The target is the dinitrogenase iron-molybdenum cofactor biosynthesis protein from Treponema.

Target sequence: MAYKIAIGTSDKKSVNLHFGEIESVSVYEVNESDGSYSFLEERKITRDPEKEECESGCSCGSNFAVKVGEVVSDCTYFLVAKIGPKPHRLLQENKVNCLEAPFEIEEAVSKLNGYYISHKKRESHVF

Starting nanobody, numbered sequentially along the chain: DVQLVESGGGLVQPGGSLRLSCAASESIDDSMDIAWYRQGPGEQRELVAVILGRHMYLYADSVKGRFTISRDNAKNMVYLLMSNLRPEDTAVYYCNRYDRGPWGQGTQVTVSS

The predicted pose of the binder on its target:
């Protein structure tokens, strides 16, 4: 069995992009049994050509977080190097589990897979 | 080797907040995965929140958005800030290294009007 993780990375070695820097996310598939992972695809994040003509500029960051959430909606985790509280809250409201993991992808996936297995076994009747 | 002692429990009304503390007997570092668990009356112990390494904070779905785990290595302390508490959060809360025993006495949290 496998699940997907979206990662903000520029080198496919480390989680090194801050949320606001992301122009695309790299999506990986993780094998539950051994924690091995493989690159699936890169998904581009298209910013709307929206200007700061809304009443307070409130739509700029909010629209981006909602858009990113839609792009990674099929991923169990979304890893970035850093994320501010407002976009983090917006992602959480849209059921996106975004985690700060500013280190190597291999280490992050290994720890997350250990956690995922422990909690999936309690929910193994989901089908 | 490292002993972890829970404190800060008590009686609180629904919608209230409470901060639990977990004091380590020795220096804790970022290689230690540390978690809070709870056990309600007649229930199995369940994971509530965990710090995996330094930066990855994960929560059970039942508490996500309401509870916050944090660590202060300078004070050898781990905390669980609980807000918007519900009667279903009534339990004995335990702090321990992730996926390790043995368990301490825990600290009782009771949410009742």
């Amino acid at each position: 069995m496998a699940y997907k993780i979206a990662i903000g990375t520029s080198d496919k070695k480390s989680v090194n992009l801050h949320f606001g820097e992301i122009e695309s996310v790299s999506v990986y598939e993780v094998n539950e049994s051994d924690g091995s992972y493989s690159f699936l695809e890169e998904r581009k994040i298209t910013r709307d050509p929206e200007k700061e003509e809304c009443e307070s500029g409130c739509s700029c960051g909010s629209n981006f977080a909602v858009k990113v959430g839609e792009v990674v909606s099929d991923c169990t985790y979304f890893l970035v190097a850093k994320i501010g509280p407002k976009p983090h809250r917006l992602l959480q409201e849209n059921k996106v589990n975004c985690l700060e993991a500013p280190f190597e992808i291999e280490e992050a996936v290994s720890k997350l897979n250990g956690y995922y297995i422990s909690h999936k076994k309690r929910e193994s009747h989901v089908f | 080797d490292v002993q972890l002692v829970e404190s800060g429990g008590g009686l609180v009304q629904p919608g209230g907040s409470l901060r639990l503390s977990c004091a380590a007997s020795e220096s804790i570092d970022d290689s230690m995965d540390i978690a809070w668990y709870r056990q309600g009356p007649g229930e199995q112990r369940e994971l509530v929140a965990v710090i995996l390494g330094r930066h990855m904070y994960l929560y059970a779905d039942s508490v996500k958005g309401r509870f916050t785990i944090s660590r202060d290595n300078a004070k050898n302390m781990v905390y669980l800030l609980m807000s918007n508490l519900r009667p279903e959060d009534t339990a004995v809360y335990y702090c321990n290294r992730y996926d390790r025993g043995p368990w301490g006495q825990g600290t009782q949290v009771t949410v009742s009007s």

Every structure and outcome here is a computer prediction, not a laboratory measurement.

## Positions 33 and 58

What does Asp33Gly/Leu58Phe, in CDR1 and CDR2, do to the starting nanobody?

The predicted effect is strongly negative. In the parent sequence, Asp33 forms a salt bridge with target Lys111, and Leu58 rests against target Leu99, Leu112 and Tyr115. The variant cannot be placed reliably on the target. The lost charge or the bulkier ring could be responsible, and neither mutation is kept.

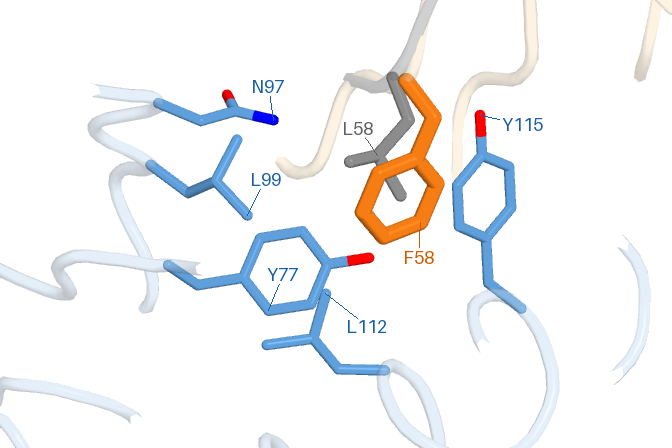
Leu58Phe, overlaid on the parent's pose, with the old side chain gray, the new one orange, and target residues including Leu99, Leu112 and Tyr115 blue. Each close-up shows one of several predicted models, with close polar atoms joined by dashes; only those that persist from model to model count as bonds in the text.

## Positions 57 and 98

How does Tyr57Arg/Tyr98Phe, in CDR2 and CDR3, fare?

The modelled interface improves, and this variant becomes the parent sequence. Tyr98 only grazed the target, whereas Phe98 packs against target Tyr115 and Ser118, so the less polar ring may settle better on that helix. Arg57 stays peripheral, brushing target Leu99 and Glu100. Elsewhere, Leu58 gains target Tyr77 and Leu52 loses target Tyr115. Neither mutation can be credited alone.

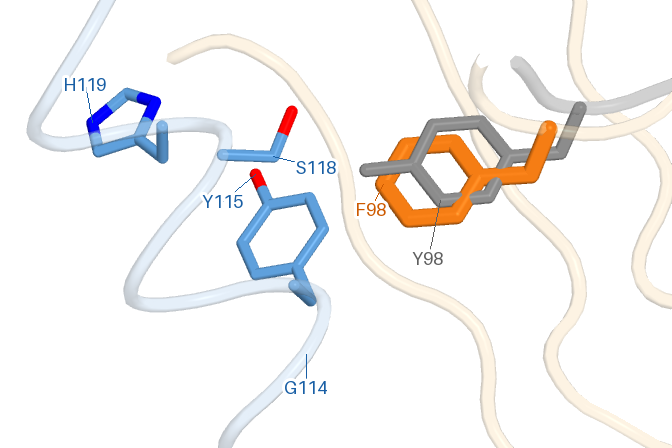
Tyr98Phe beside target Tyr115, Ser118 and His119.

## Positions 53 and 98

What follows from Gly53Asp/Phe98Leu?

The variant scores level with the parent sequence, which is retained. Leu98 hardly reaches target Tyr115, and Asp53, in CDR2, meets target Lys111 but sits near the like charge of Glu107. These apparent costs may be offset as binder Arg54 forms a salt bridge with that glutamate and Leu52 regains target Tyr115.

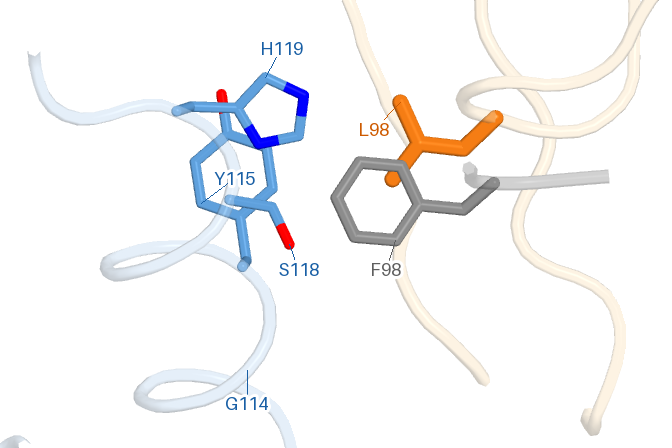
Phe98Leu beside target Tyr115, Ser118 and His119.

## Positions 55, 58 and 98

Does His55Arg/Leu58Phe/Phe98Tyr help or hurt?

It scores far below the parent sequence and is dropped. His55, in CDR2, lay against target Pro102 and Phe103, but the variant has no dependable placement from which to read new contacts. Leu58Phe again accompanies a large loss, suggesting that a ring fits poorly among target Tyr77, Leu99, Leu112 and Tyr115, although the other mutations may contribute.

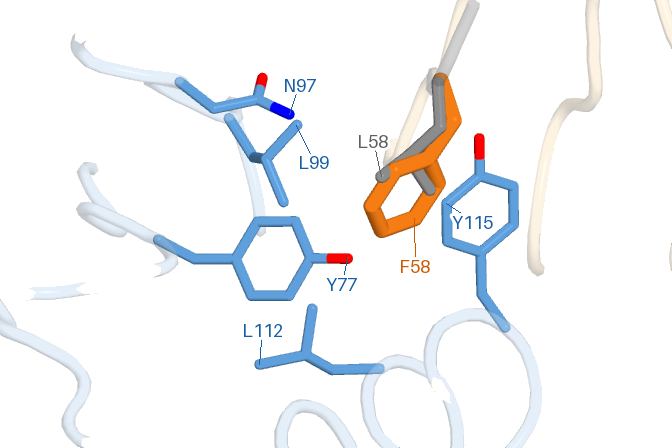
Leu58Phe among target Tyr77, Leu99, Leu112 and Tyr115.

## Positions 33 and 52

What happens with Asp33Gln/Leu52Pro, in CDR1 and CDR2?

The modelled interface deteriorates sharply, and the parent sequence stays. Both original residues engage target Lys111, Asp33 through charge and Leu52 through packing. Glutamine is neutral and proline constrains the backbone, so either could explain why no convincing complex emerges.

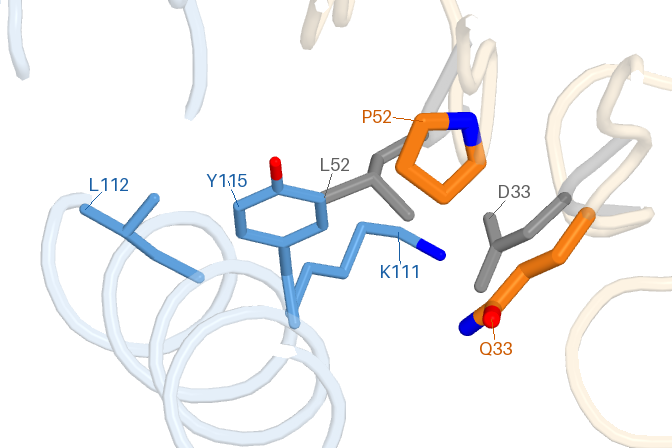
Asp33Gln/Leu52Pro, overlaid on the parent's pose, near target Lys111, Leu112 and Tyr115.

## Positions 53 and 58

How does CDR2 respond to Gly53Leu/Leu58Pro?

The predicted effect is about neutral, so the variant is not adopted. Gly53 only skimmed target Lys111, while Leu53 lies against target Phe103, Glu107 and Lys111. Pro58 keeps target Leu99 and Tyr115 but gives up Tyr77 and Leu112. Binder Asp33 adds packing on the lysine, and Met56 loses target Phe103. Gains and losses plausibly cancel.

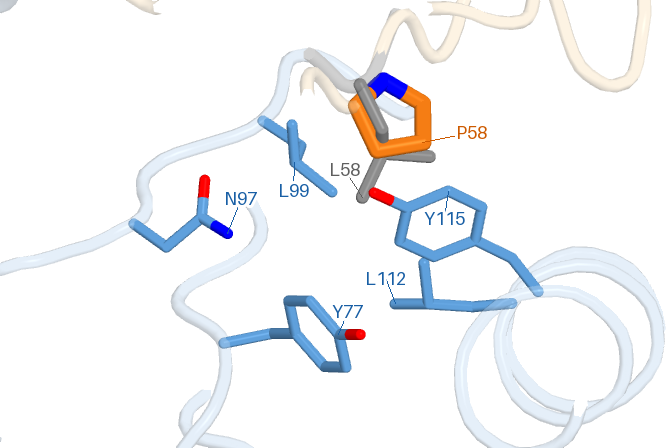
Leu58Pro among target Tyr77, Leu99, Leu112 and Tyr115.

## Positions 33 and 98

What do two asparagines, Asp33Asn/Phe98Asn, bring?

They have a large negative predicted effect and are discarded. The nanobody's position becomes uncertain. Asparagine is close to aspartate in size but cannot form the salt bridge to target Lys111, and at binder position 98 it offers little nonpolar surface to target Tyr115. Either deficit could matter.

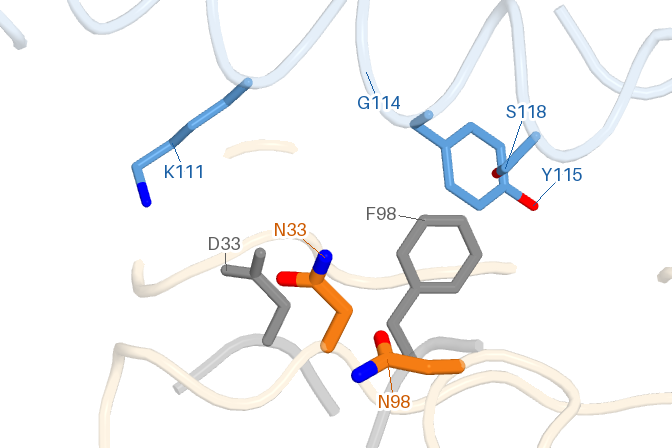
Asp33Asn/Phe98Asn near target Lys111, Tyr115 and Ser118.

## Positions 33, 57 and 98

Where does Asp33Gly/Arg57Tyr/Phe98Ala land?

This variant scores far below the parent sequence and goes no further. It has no trustworthy docking arrangement. The starting nanobody accommodated Tyr57, so the likelier causes are removing the charge facing target Lys111 and the ring facing target Tyr115 and Ser118.

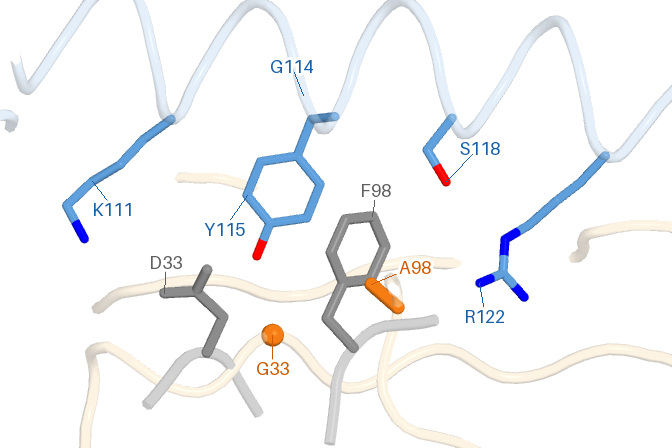
Asp33Gly/Phe98Ala near target Lys111, Tyr115 and Ser118.

## Positions 57, 59 and 98

What is the effect of Arg57Gln/Tyr59Leu/Phe98Val?

The modelled interface deteriorates greatly, leaving the parent sequence in place. In CDR2, Gln57 still brushes target Leu99 but no longer Glu100, and Leu59 touches target Tyr115 as lightly as Tyr59 did. The clearest change is that Val98 makes no lasting contact. Valine may be too short to replace the ring, though the CDR2 mutations could also contribute.

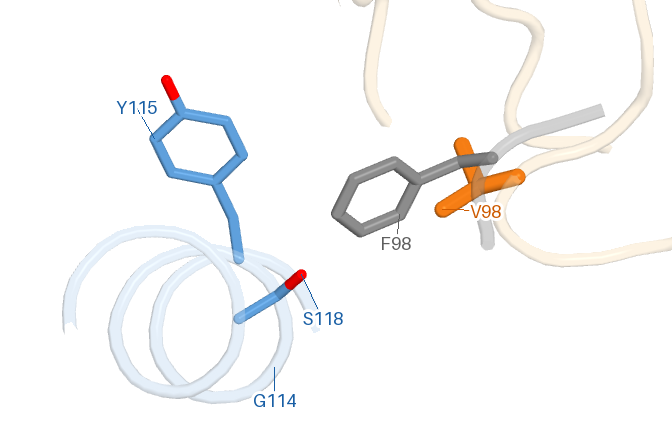
Phe98Val beside target Gly114, Tyr115 and Ser118.

## Positions 53 and 55

How does Gly53Leu/His55Thr compare?

It scores above the parent sequence and replaces it. Leu53 again covers target Phe103, Glu107 and Lys111, while binder Asp33 adds packing on the lysine and Met56 loses target Phe103. Where His55 leaned on target Pro102 and Phe103, Thr55 meets target Glu100 and hydrogen-bonds to its backbone. Gly53Leu gave no net gain alongside Leu58Pro, so the difference may come from Thr55, from retaining Leu58, or both.

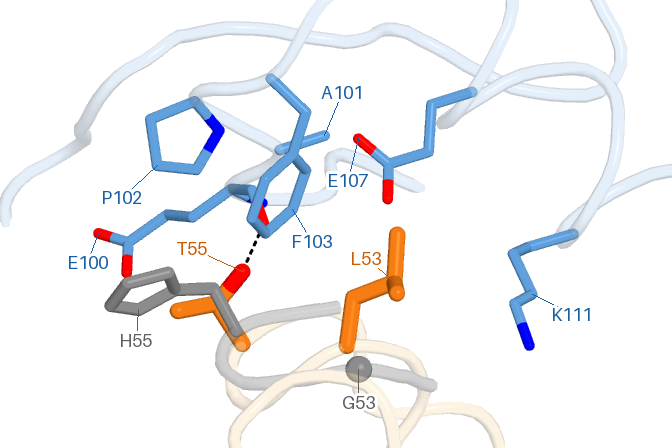
Gly53Leu/His55Thr near target Glu100, Pro102, Phe103, Glu107 and Lys111.

## Positions 50 and 58

What if Val50Phe/Leu58Gly enlarges one CDR2 side chain and removes another?

The predicted effect is heavily negative, and the pair is rejected. Val50 and Leu58 both pressed on target Tyr115, and the variant finds no well-defined position. Glycine probably leaves the hydrophobic patch under Leu58 uncovered, while Phe50 may crowd the tyrosine.

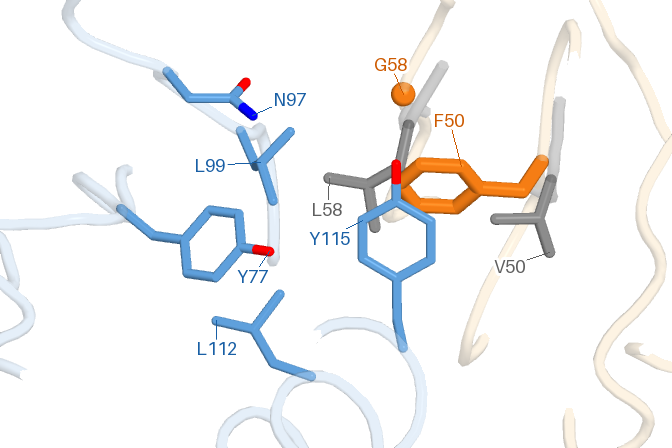
Val50Phe/Leu58Gly near target Tyr77, Leu99, Leu112 and Tyr115.

## Positions 56, 58 and 59

What comes of Met56Pro/Leu58Met/Tyr59Glu, all in CDR2?

The variant scores far below the parent sequence, which stands. Met56 had rested on target Ala101 and Ala108, Leu58 had covered its hydrophobic patch, and Tyr59 had grazed target Tyr115. None of the replacements holds a contact, and the nanobody shifts: framework Leu47 leaves target Tyr115, and Leu53 trades target Glu107 for Ala101. Lost hydrophobic packing is a likely cause.

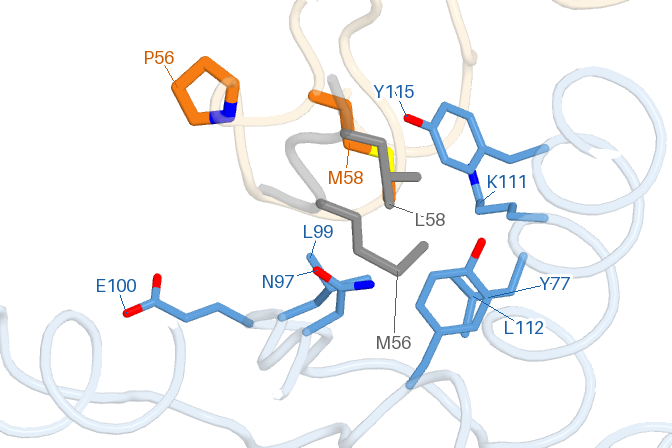
Met56Pro/Leu58Met near target Tyr77, Leu99, Leu112 and Tyr115.

## Positions 52 and 53

How do the polar mutations Leu52Glu/Leu53Asn perform?

The modelled interface deteriorates severely, so neither is carried forward. Both leucines lay against target Lys111, with Leu53 also reaching target Phe103 and Glu107, and the variant cannot be docked with any certainty. Lysine and glutamate have nonpolar stems beneath their charged tips, which may be why leucines suit this surface.

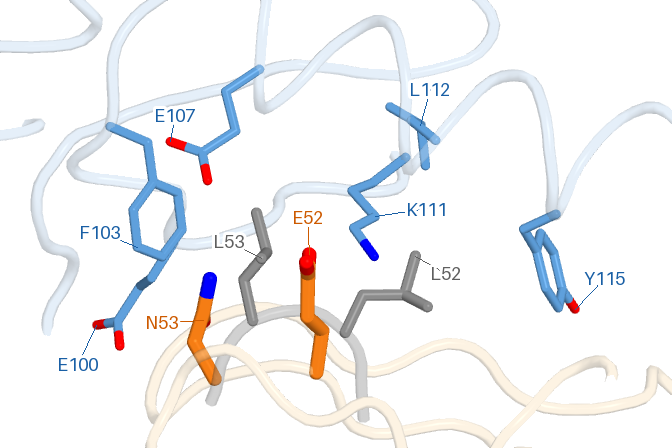
Leu52Glu/Leu53Asn, overlaid on the parent's pose, near target Phe103, Glu107 and Lys111.

## Positions 52 and 59

What does Leu52Gly/Tyr59Asp change?

Its predicted effect is strongly negative, and the parent sequence remains. No reliable complex is found. Glycine removes the side chain that met target Lys111 and may loosen CDR2. Tyr59 had only a glancing contact with target Tyr115, so the contacts say little about its share of the loss.

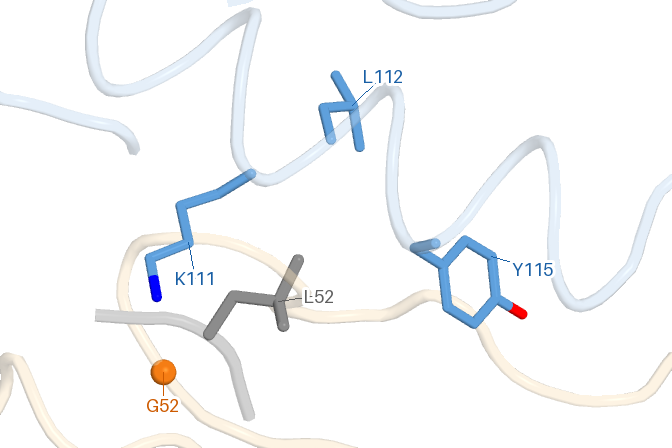
Leu52Gly, overlaid on the parent's pose, near target Lys111, Leu112 and Tyr115.

## Positions 29, 98 and 99

How does Asp29Phe/Phe98Tyr/Asp99Leu, in CDR1 and CDR3, turn out?

The predicted effect is positive, and all three mutations are kept. In the parent sequence, Phe98 now lies against target Tyr115 and His119. Tyr98 gives up the tyrosine packing but keeps the histidine and adds a hydrogen bond to it, a plausible source of the gain. Binder position 29 has no persistent contact before or after, and binder Leu99 loses the light touch of Asp99 on target Ser118. Contacts do not explain any benefit from those two mutations.

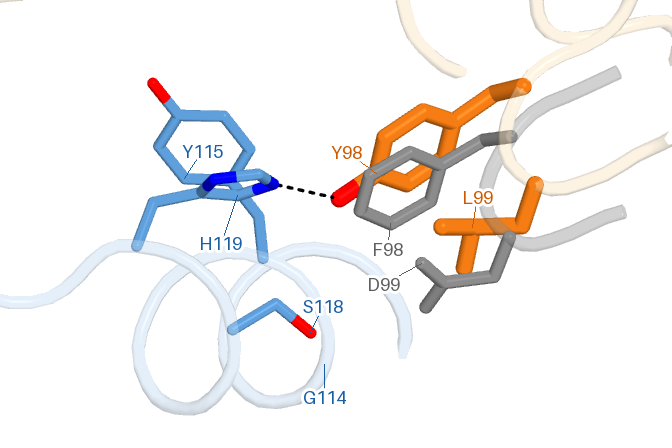
Phe98Tyr/Asp99Leu near target Tyr115, Ser118 and His119.

## Positions 33 and 53

What results from Asp33Glu/Leu53Ile?

The variant scores far below the parent sequence and is set aside. Glu33 keeps the salt bridge to target Lys111 but no longer packs against it, and Ile53 meets the same residues as Leu53. Thr55 loses its packing on target Glu100. Yet Leu52 gains target Tyr115, Arg54 pairs with target Glu107, and binder Lys64 makes a backbone hydrogen bond with target Gln92. The contacts do not readily explain so large a drop, though exact side-chain length and branching may matter.

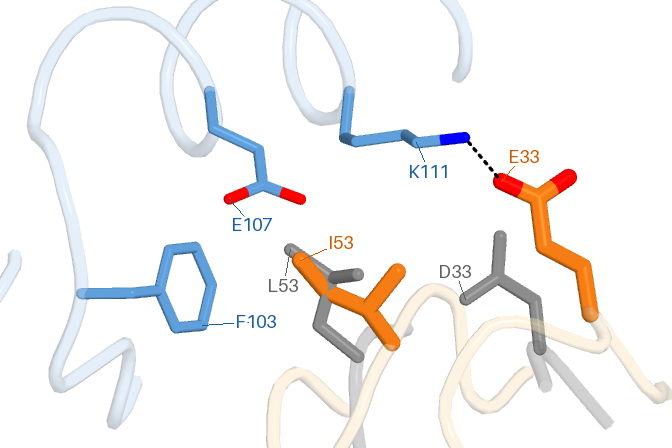
Asp33Glu/Leu53Ile near target Phe103, Glu107 and Lys111.

## What the target asks of a binder

The best design carries Asp29Phe/Gly53Leu/His55Thr/Tyr57Arg/Asp99Leu, with position 98 back at tyrosine. It scores far above the starting nanobody, and its interface is predicted with confidence.

Final sequence: DVQLVESGGGLVQPGGSLRLSCAASESIFDSMDIAWYRQGPGEQRELVAVILLRTMRLYADSVKGRFTISRDNAKNMVYLLMSNLRPEDTAVYYCNRYLRGPWGQGTQVTVSS

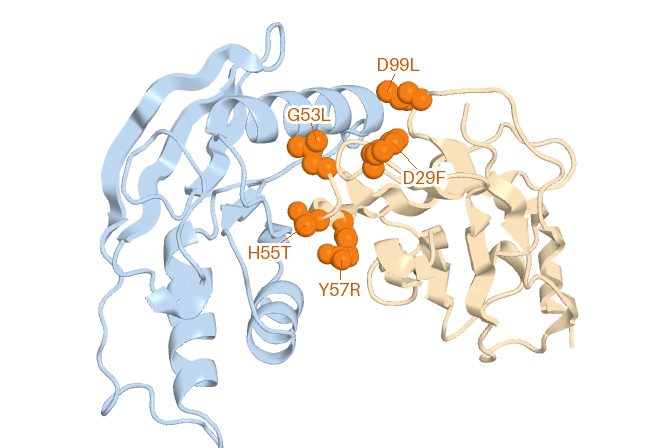
The final complex, with the target pale blue, the binder pale orange, and side chains that differ from the start as orange spheres.

The predictions favor a largely hydrophobic binder surface. Leu58 covers target Tyr77, Leu99, Leu112 and Tyr115, Met56 meets target Ala101, Phe103, Ala108 and Leu112, and Leu47 and Val50 also rest on target Tyr115. Around target Lys111, they favor a short acidic side chain, Asp33, together with leucines at 52 and 53. Hydrogen bonds complete the modelled interface, from Thr55 to the backbone of target Glu100 and from Tyr98 to target His119. Phenylalanine also serves at 98, and leucine is tolerated in one combination.

Because every variant combines mutations, the cautions are inferences. The predictions disfavor replacing Asp33, even with glutamate, replacing Leu52 or Tyr59, and putting a small side chain at 98. They also argue against a ring at 50, proline at 56, and phenylalanine, glycine or methionine at 58, where proline only breaks even in the company of Leu53.